A binder for this site on an RNA polymerase sigma factor (Sigma-70 family) from Armatimonadota had to meet two chemical demands at once. The largely helical surface mixed hydrocarbon side chains, which favor burial, with acids and bases, which are costly to bury without a partner. All structures and outcomes here were computed rather than measured, with each effect judged by comparing predicted interfaces.

Target: MAARQMEDVWRRFKGSGDSRARDAIINNYAYLVKITAGRVVSNLPPNLEREDLYTAGSMGLIKAVDQFDPGRQVKFETYAIALIRGAILESLREEDWVPRSIRERAKTLERAFFELELSLGRPPKED

Starting binder, a 70-residue minibinder: SRAIKRLRRQLGRYSDEQFRMAYREIKKDVNDPDRLEQIKKALAAQGIDLSKDEFALMMLLVKLEIDDEQ

Modelled complex:
Amino acid sequence: MAARQMEDVWRRFKGSGDSRARDAIINNYAYLVKITAGRVVSNLPPNLEREDLYTAGSMGLIKAVDQFDPGRQVKFETYAIALIRGAILESLREEDWVPRSIRERAKTLERAFFELELSLGRPPKED
Amino acid sequence: SRAIKRLRRQLGRYSDEQFRMAYREIKKDVNDPDRLEQIKKALAAQGIDLSKDEFALMMLLVKLEIDDEQ
Repeated sequence: MAARQMEDVWRRFKGSGDSRARDAIINNYAYLVKITAGRVVSNLPPNLEREDLYTAGSMGLIKAVDQFDPGRQVKFETYAIALIRGAILESLREEDWVPRSIRERAKTLERAFFELELSLGRPPKED
Repeated sequence: SRAIKRLRRQLGRYSDEQFRMAYREIKKDVNDPDRLEQIKKALAAQGIDLSKDEFALMMLLVKLEIDDEQ
């Protein structure tokens, strides 16, 4: 999205609380969750995948959008990456003790859940 | 994914059918803001009244899933 268009979207969100503007900002910066999750997972045991971090990272992005002050002299991306990383690391603190066998069983049940969703027109992920 | 499982848990007040319907509807038009706003209203009319954070989370997970499939 062009810089001037994003500036207008930020103005609408911070000025009036426009929910469409909020969703547009969040959608535009979703890629930061993918990048940040990828950076974090590259330093972790191989039993974790980038996708395992997406919910926590997404909550971090939403918080960053809500809390960011466009009047600051910091780029949103820099601010958002910090909050995304912080949310991911906090989530990992809660889950670092989960044994691998339990995690593999959870993946099996998740795949079964997604097989039921095949009737919704989306194929299961290959792992 | 674990992300979807965590989201499902956060939306525990909804049935599996309600969750799948919301996820499917958002997936149809995740990159169309006008359609997404209509989807919010349609889901609310069916008793699936997602908070702004719940909707944003589902939207993000759908978008990230699609991006990973590419």

Each design was made from, and compared with, the best so far, called the incumbent.

## L57Q and L61K

The L57Q, L61K variant's predicted affinity fell sharply, and no reliable complex emerged. On the binder's fourth helix, L57 had lain against target S58, M59 and I62, and L61 against target Y54. Polar replacements probably suited this mostly nonpolar patch poorly.

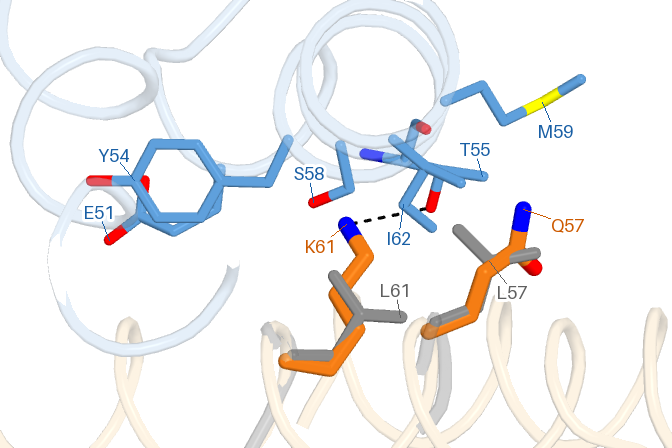
L57Q and L61K near target Y54, S58, M59 and I62, with old side chains gray, new ones orange and target residues blue. In every panel, a dashed line is a polar contact in that particular model; the text counts only contacts that most of the models share.

## R2K and P33I

With R2K and P33I, predicted binding improved, and this design became the incumbent. In the binder's first helix, K2 formed a salt bridge with target D52, which arginine had merely rested against. In the third, I33 reached target R20, A24 and N27, where proline had made no steady contact. Either gain could have outweighed binder A3's lost backbone hydrogen bond to target T55.

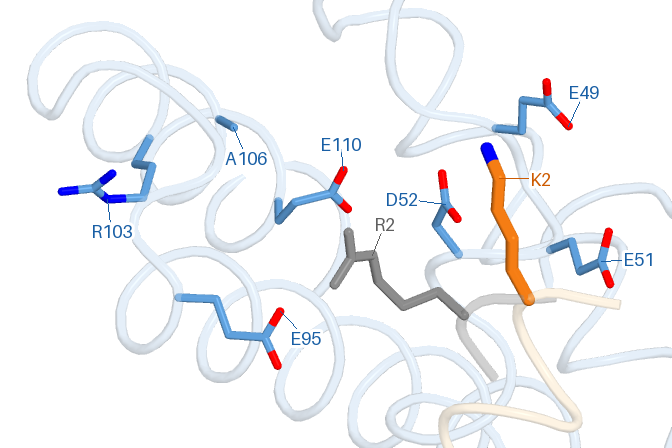
R2K near target E49, E51 and D52.

## R9W, K52E and F55V

Together, R9W, K52E and F55V greatly worsened predicted binding, leaving no trustworthy pose. Binder K52 had lain against target R22 and made a backbone hydrogen bond to it, while R9 and F55 had only grazed the target. An acid beside R22 looked complementary, so these contacts did not explain the loss.

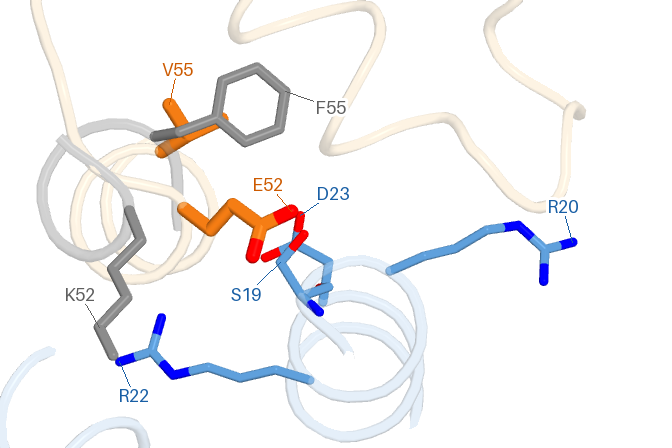
K52E and F55V, laid onto the earlier pose, near target R22 and D23.

## R6Q, D34E and E37A

Calculations indicated that R6Q, D34E and E37A strongly disfavored complex formation, with no dependable pose. Binder R6 had paired with target D52 and E95, and binder D34 with target R20. Losing arginine's charge may have cost more than was gained by removing binder E37 from beside the like-charged target D23.

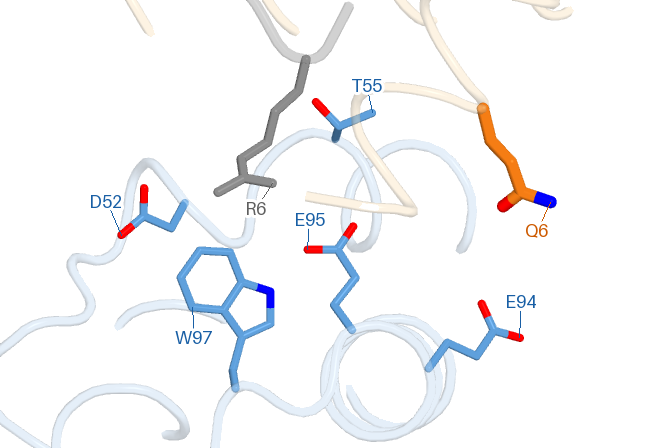
R6Q, laid onto the earlier pose, near target D52 and E95.

## K5E, Y14F and K52S

For K5E, Y14F and K52S, predicted binding got better, and all three were carried forward. Binder positions 5 and 14 had no steady target contact before or after. Serine at 52 only brushed target R22 but removed a neighboring positive charge, a plausible source of the gain.

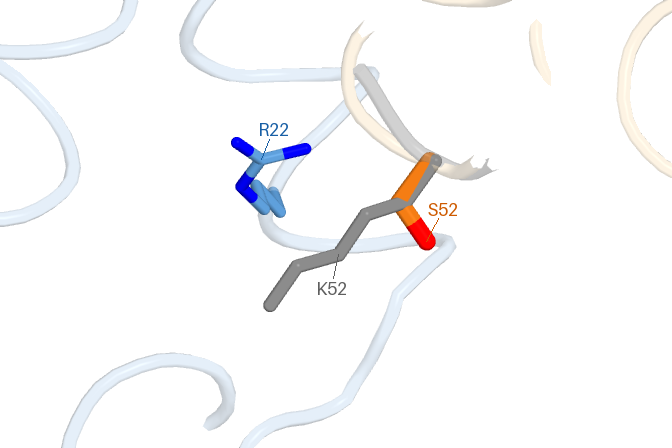
K52S beside target R22, with the old binder laid onto the new pose.

## K2R, I33P and K40M

The K2R, I33P, K40M variant's predicted affinity decreased steeply. Binder R2 kept the salt bridge to target D52, but P33 gave up nearly all of isoleucine's packing, and M40 lost lysine's salt bridge to target D23. The damage therefore probably lay in the binder's third helix.

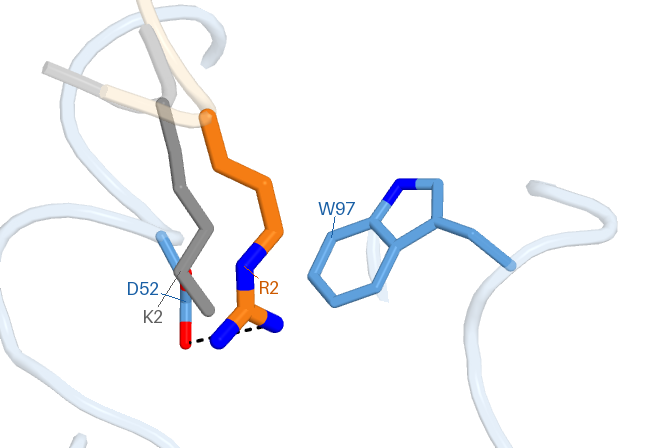
K2R near target D52 and W97.

## E5V, A56I and L60F

With E5V, A56I and L60F, modelled binding suffered badly, and no convincing complex formed. Binder E5 had made no steady contact, but A56 had sat against target I62, and L60 among target I26, A30, S58, L61 and I62. Larger side chains may have overfilled this snug hydrophobic seat.

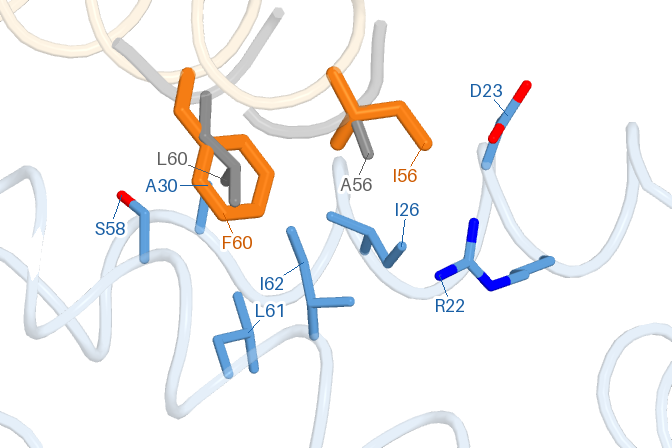
L60F and A56I among target I26, A30, S58, L61 and I62.

## D34W, D53P and L60F

The combination of D34W, D53P and L60F made predicted binding much worse, again without a reliable pose. It removed the acids that had paired with target R20 and R22, put proline into the binder's fourth helix and enlarged its most enclosed interface leucine. Any of these could have been responsible.

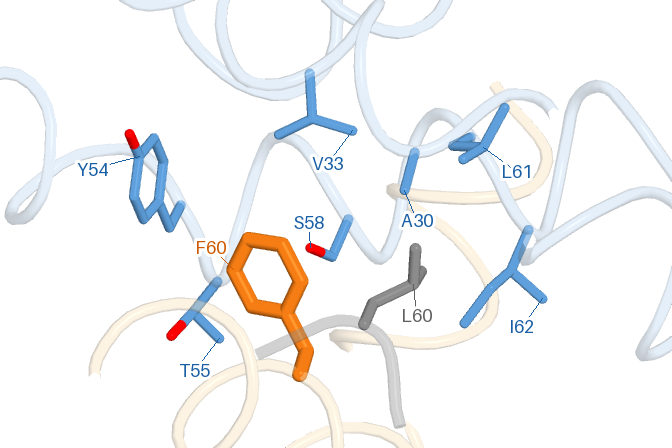
L60F, laid onto the earlier pose, near target A30, S58, L61 and I62.

## R20F, D34W and D53E

Calculations indicated that R20F, D34W and D53E disfavored complex formation. Binder position 20 made no steady contact in either form. W34 could not replace aspartate's salt bridge to target R20, and E53, although still acidic, lost the one to target R22. Reach apparently mattered as well as charge.

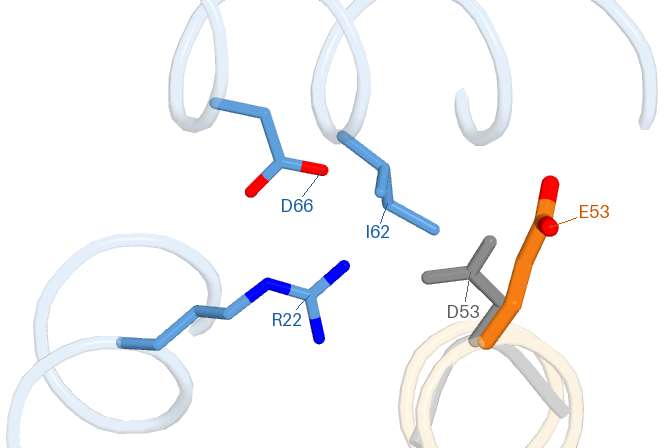
D53E near target R22, I62 and D66.

## R8L, L64Q and D68S

For R8L, L64Q and D68S, predicted binding got far worse. Binder position 8 stayed out of steady contact. Q64 hydrogen-bonded to the backbone of target A30 but lost leucine's packing on target V33 and K34. S68 surrendered aspartate's salt bridges to target K34 and R50 and its hydrogen bond to target Y54. One new bond was apparently poor compensation.

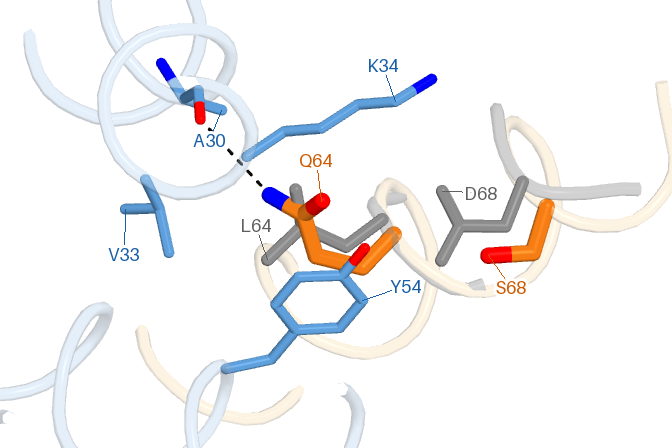
L64Q and D68S near target A30, V33, K34 and Y54, with the old binder laid onto the new pose.

## I33A, S52D and A56I

The I33A, S52D, A56I variant's predicted affinity dropped heavily, and its pose was unreliable. Alanine shortened the side chain that had covered target R20, A24 and N27, while isoleucine again added bulk beside target I62. An acid at binder position 52, near target R22, did not rescue the combination.

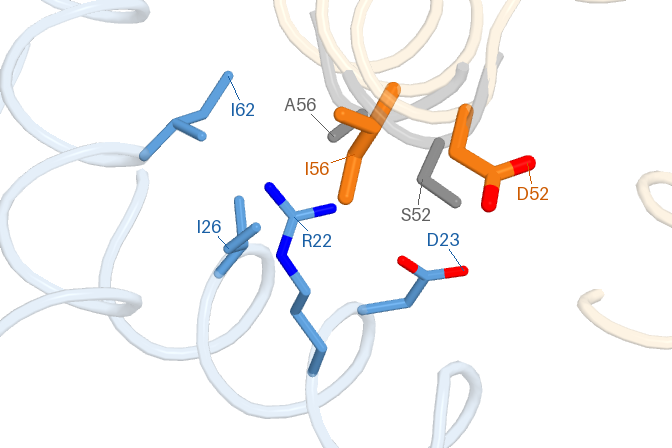
A56I and S52D near target R22, D23, I26 and I62.

## R8K and I33F

With R8K and I33F, predicted binding suffered greatly. Binder position 8 again had no steady contact, while F33 still met target A24 and N27 but lost target R20. This suggested that isoleucine's branched shape fitted better than a flat ring, although an indirect effect of R8K remained possible.

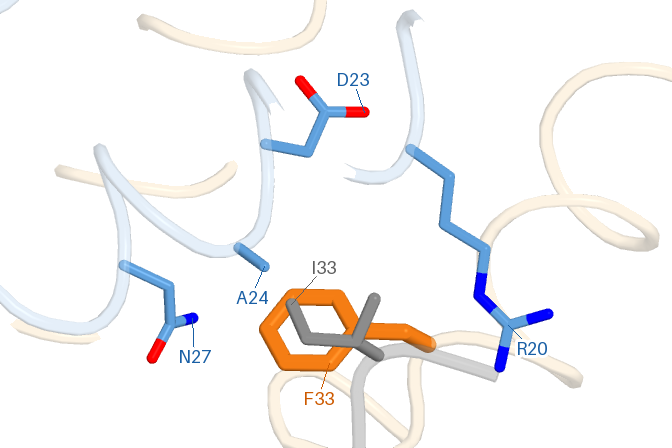
I33F near target R20, A24 and N27.

## F19I, E25A and K27R

Taken together, F19I, E25A and K27R improved predicted binding, giving a new incumbent. All lay in the binder's second helix, without steady target contacts before or after. Elsewhere, binder K2 switched from target D52 to E49, and binder R6 gained packing on target E51 and a hydrogen bond to its backbone. The benefit may have come from resettling the first helix.

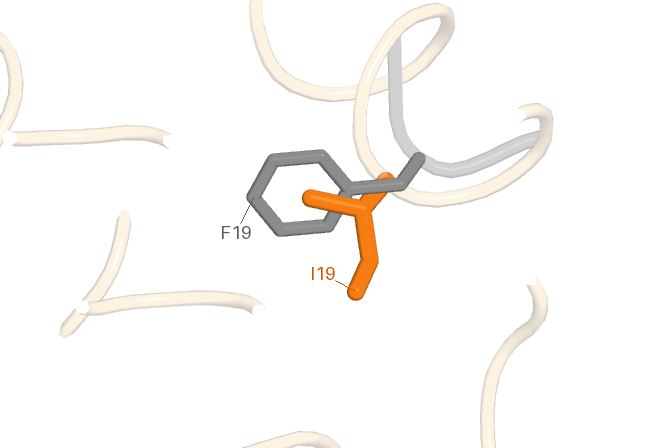
F19I, with no target residue close enough to be drawn.

## V30Q, L36M and A56P

Calculations indicated that V30Q, L36M and A56P disfavored complex formation. Binder P56 added contact with target I26, but Q30, in a loop, lost valine's backbone hydrogen bond to target N27, and M36 lost a glancing touch there. Binder M59's packing and K63's hydrogen bond to that asparagine also vanished, suggesting that it was an important anchor.

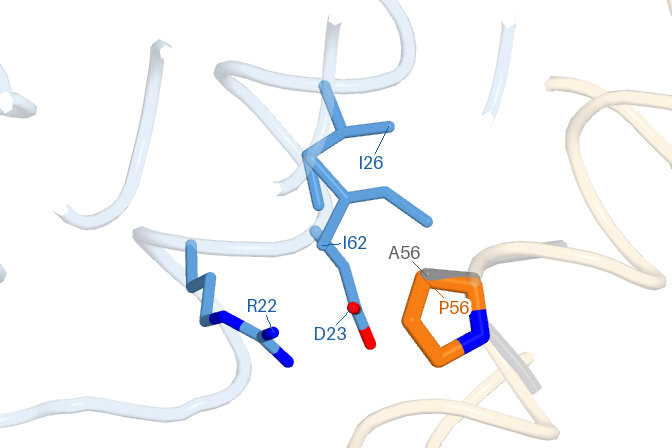
A56P near target I26 and I62.

## R6L, D34E and F55W

For R6L, D34E and F55W, predicted binding stayed about where it was, and the incumbent was kept. Binder L6 lost arginine's polar contacts with target E51 and D52, but binder K2 returned to D52. Binder E34 preserved the salt bridge to target R20, and W55 added a hydrogen bond to target D23. Gains apparently offset losses, which again included binder M59's packing and K63's hydrogen bond at target N27.

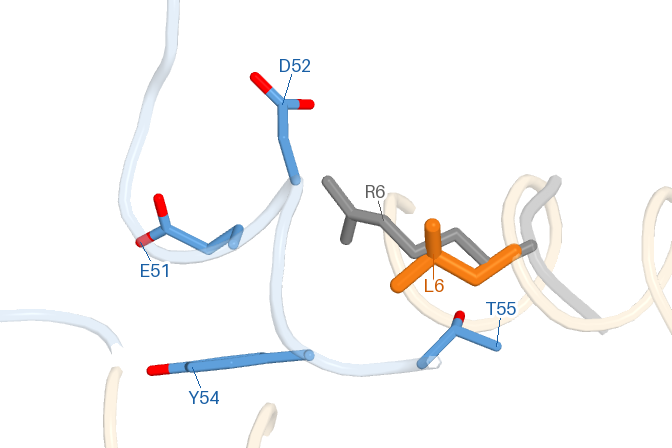
R6L near target E51, D52, Y54 and T55.

## K2R, M59K and K63R

The K2R, M59K, K63R variant's predicted affinity decreased greatly. Binder R2 paired with target E49 and D52 but approached the like-charged target R100. Binder K59 traded methionine's packing on target D23, I26 and N27 for a salt bridge to D23, and R63 kept its hydrogen bond to N27 but lost target A30. The extra ion pairs seemingly could not repay the lost packing.

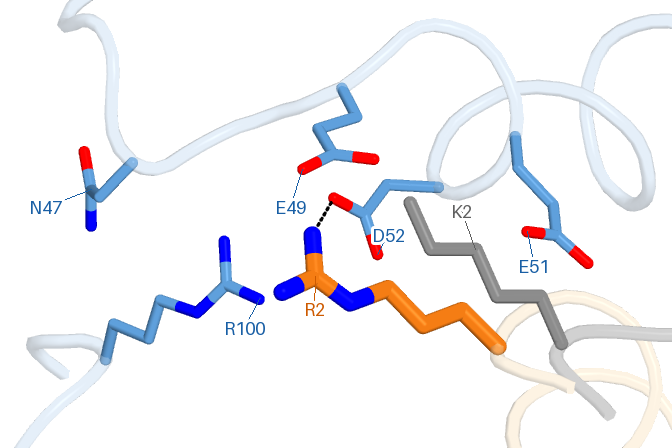
K2R near target E49, D52 and R100, with the old binder laid onto the new pose.

## I33T, L64Q and D68P

With I33T, L64Q and D68P, modelled binding suffered severely. Binder T33 touched only target A24. Q64 kept its packing on target V33 and Y54 and added hydrogen bonds, but P68 abandoned aspartate's network with target K34, R50 and Y54. The losses at binder positions 33 and 68 were the likelier causes.

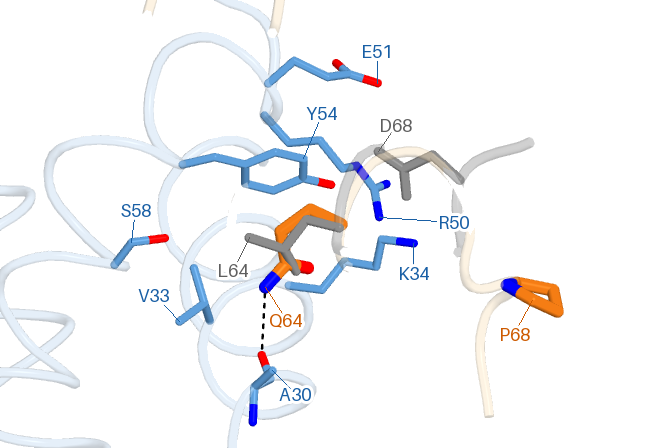
L64Q and D68P near target V33, K34, R50 and Y54.

## What the target wanted

The best design carried R2K, K5E, Y14F, F19I, E25A, K27R, P33I and K52S. It had a confidently modelled interface and was predicted to bind far better than the starting binder.

Final binder: SKAIERLRRQLGRFSDEQIRMAYRAIRKDVNDIDRLEQIKKALAAQGIDLSSDEFALMMLLVKLEIDDEQ

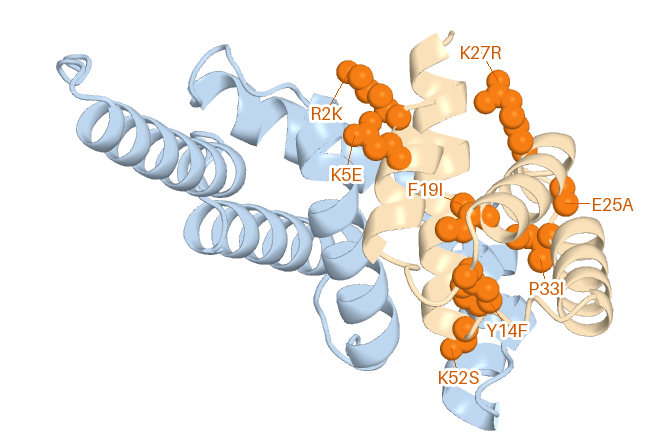
The final complex, with the target pale blue, the binder pale orange and side chains that differ from the start as orange spheres.

Because changes came in groups, the preferences at single positions remained inferences. The predictions favored a closely fitted nonpolar face on the binder's fourth helix, with small A56, flexible M59 and leucines at 57, 60, 61 and 64, covering the target surface around I26, A30, V33, Y54 and I62. They also favored isoleucine at binder position 33, against target R20, A24 and N27, with binder V30 and K63 hydrogen-bonding to that asparagine.

Around this center, they favored matched charges: an acid at binder position 34 for target R20, D53 for target R22, D68 for target K34 and R50, K40 for target D23, and K2 for target E49 or D52. Small, neutral serine suited binder position 52, while R6 could be replaced in one combination. Designs fared worse in the predictions when they added bulk at binder position 56 or 60, put polar groups into the nonpolar face, replaced I33 or removed the acid at 68.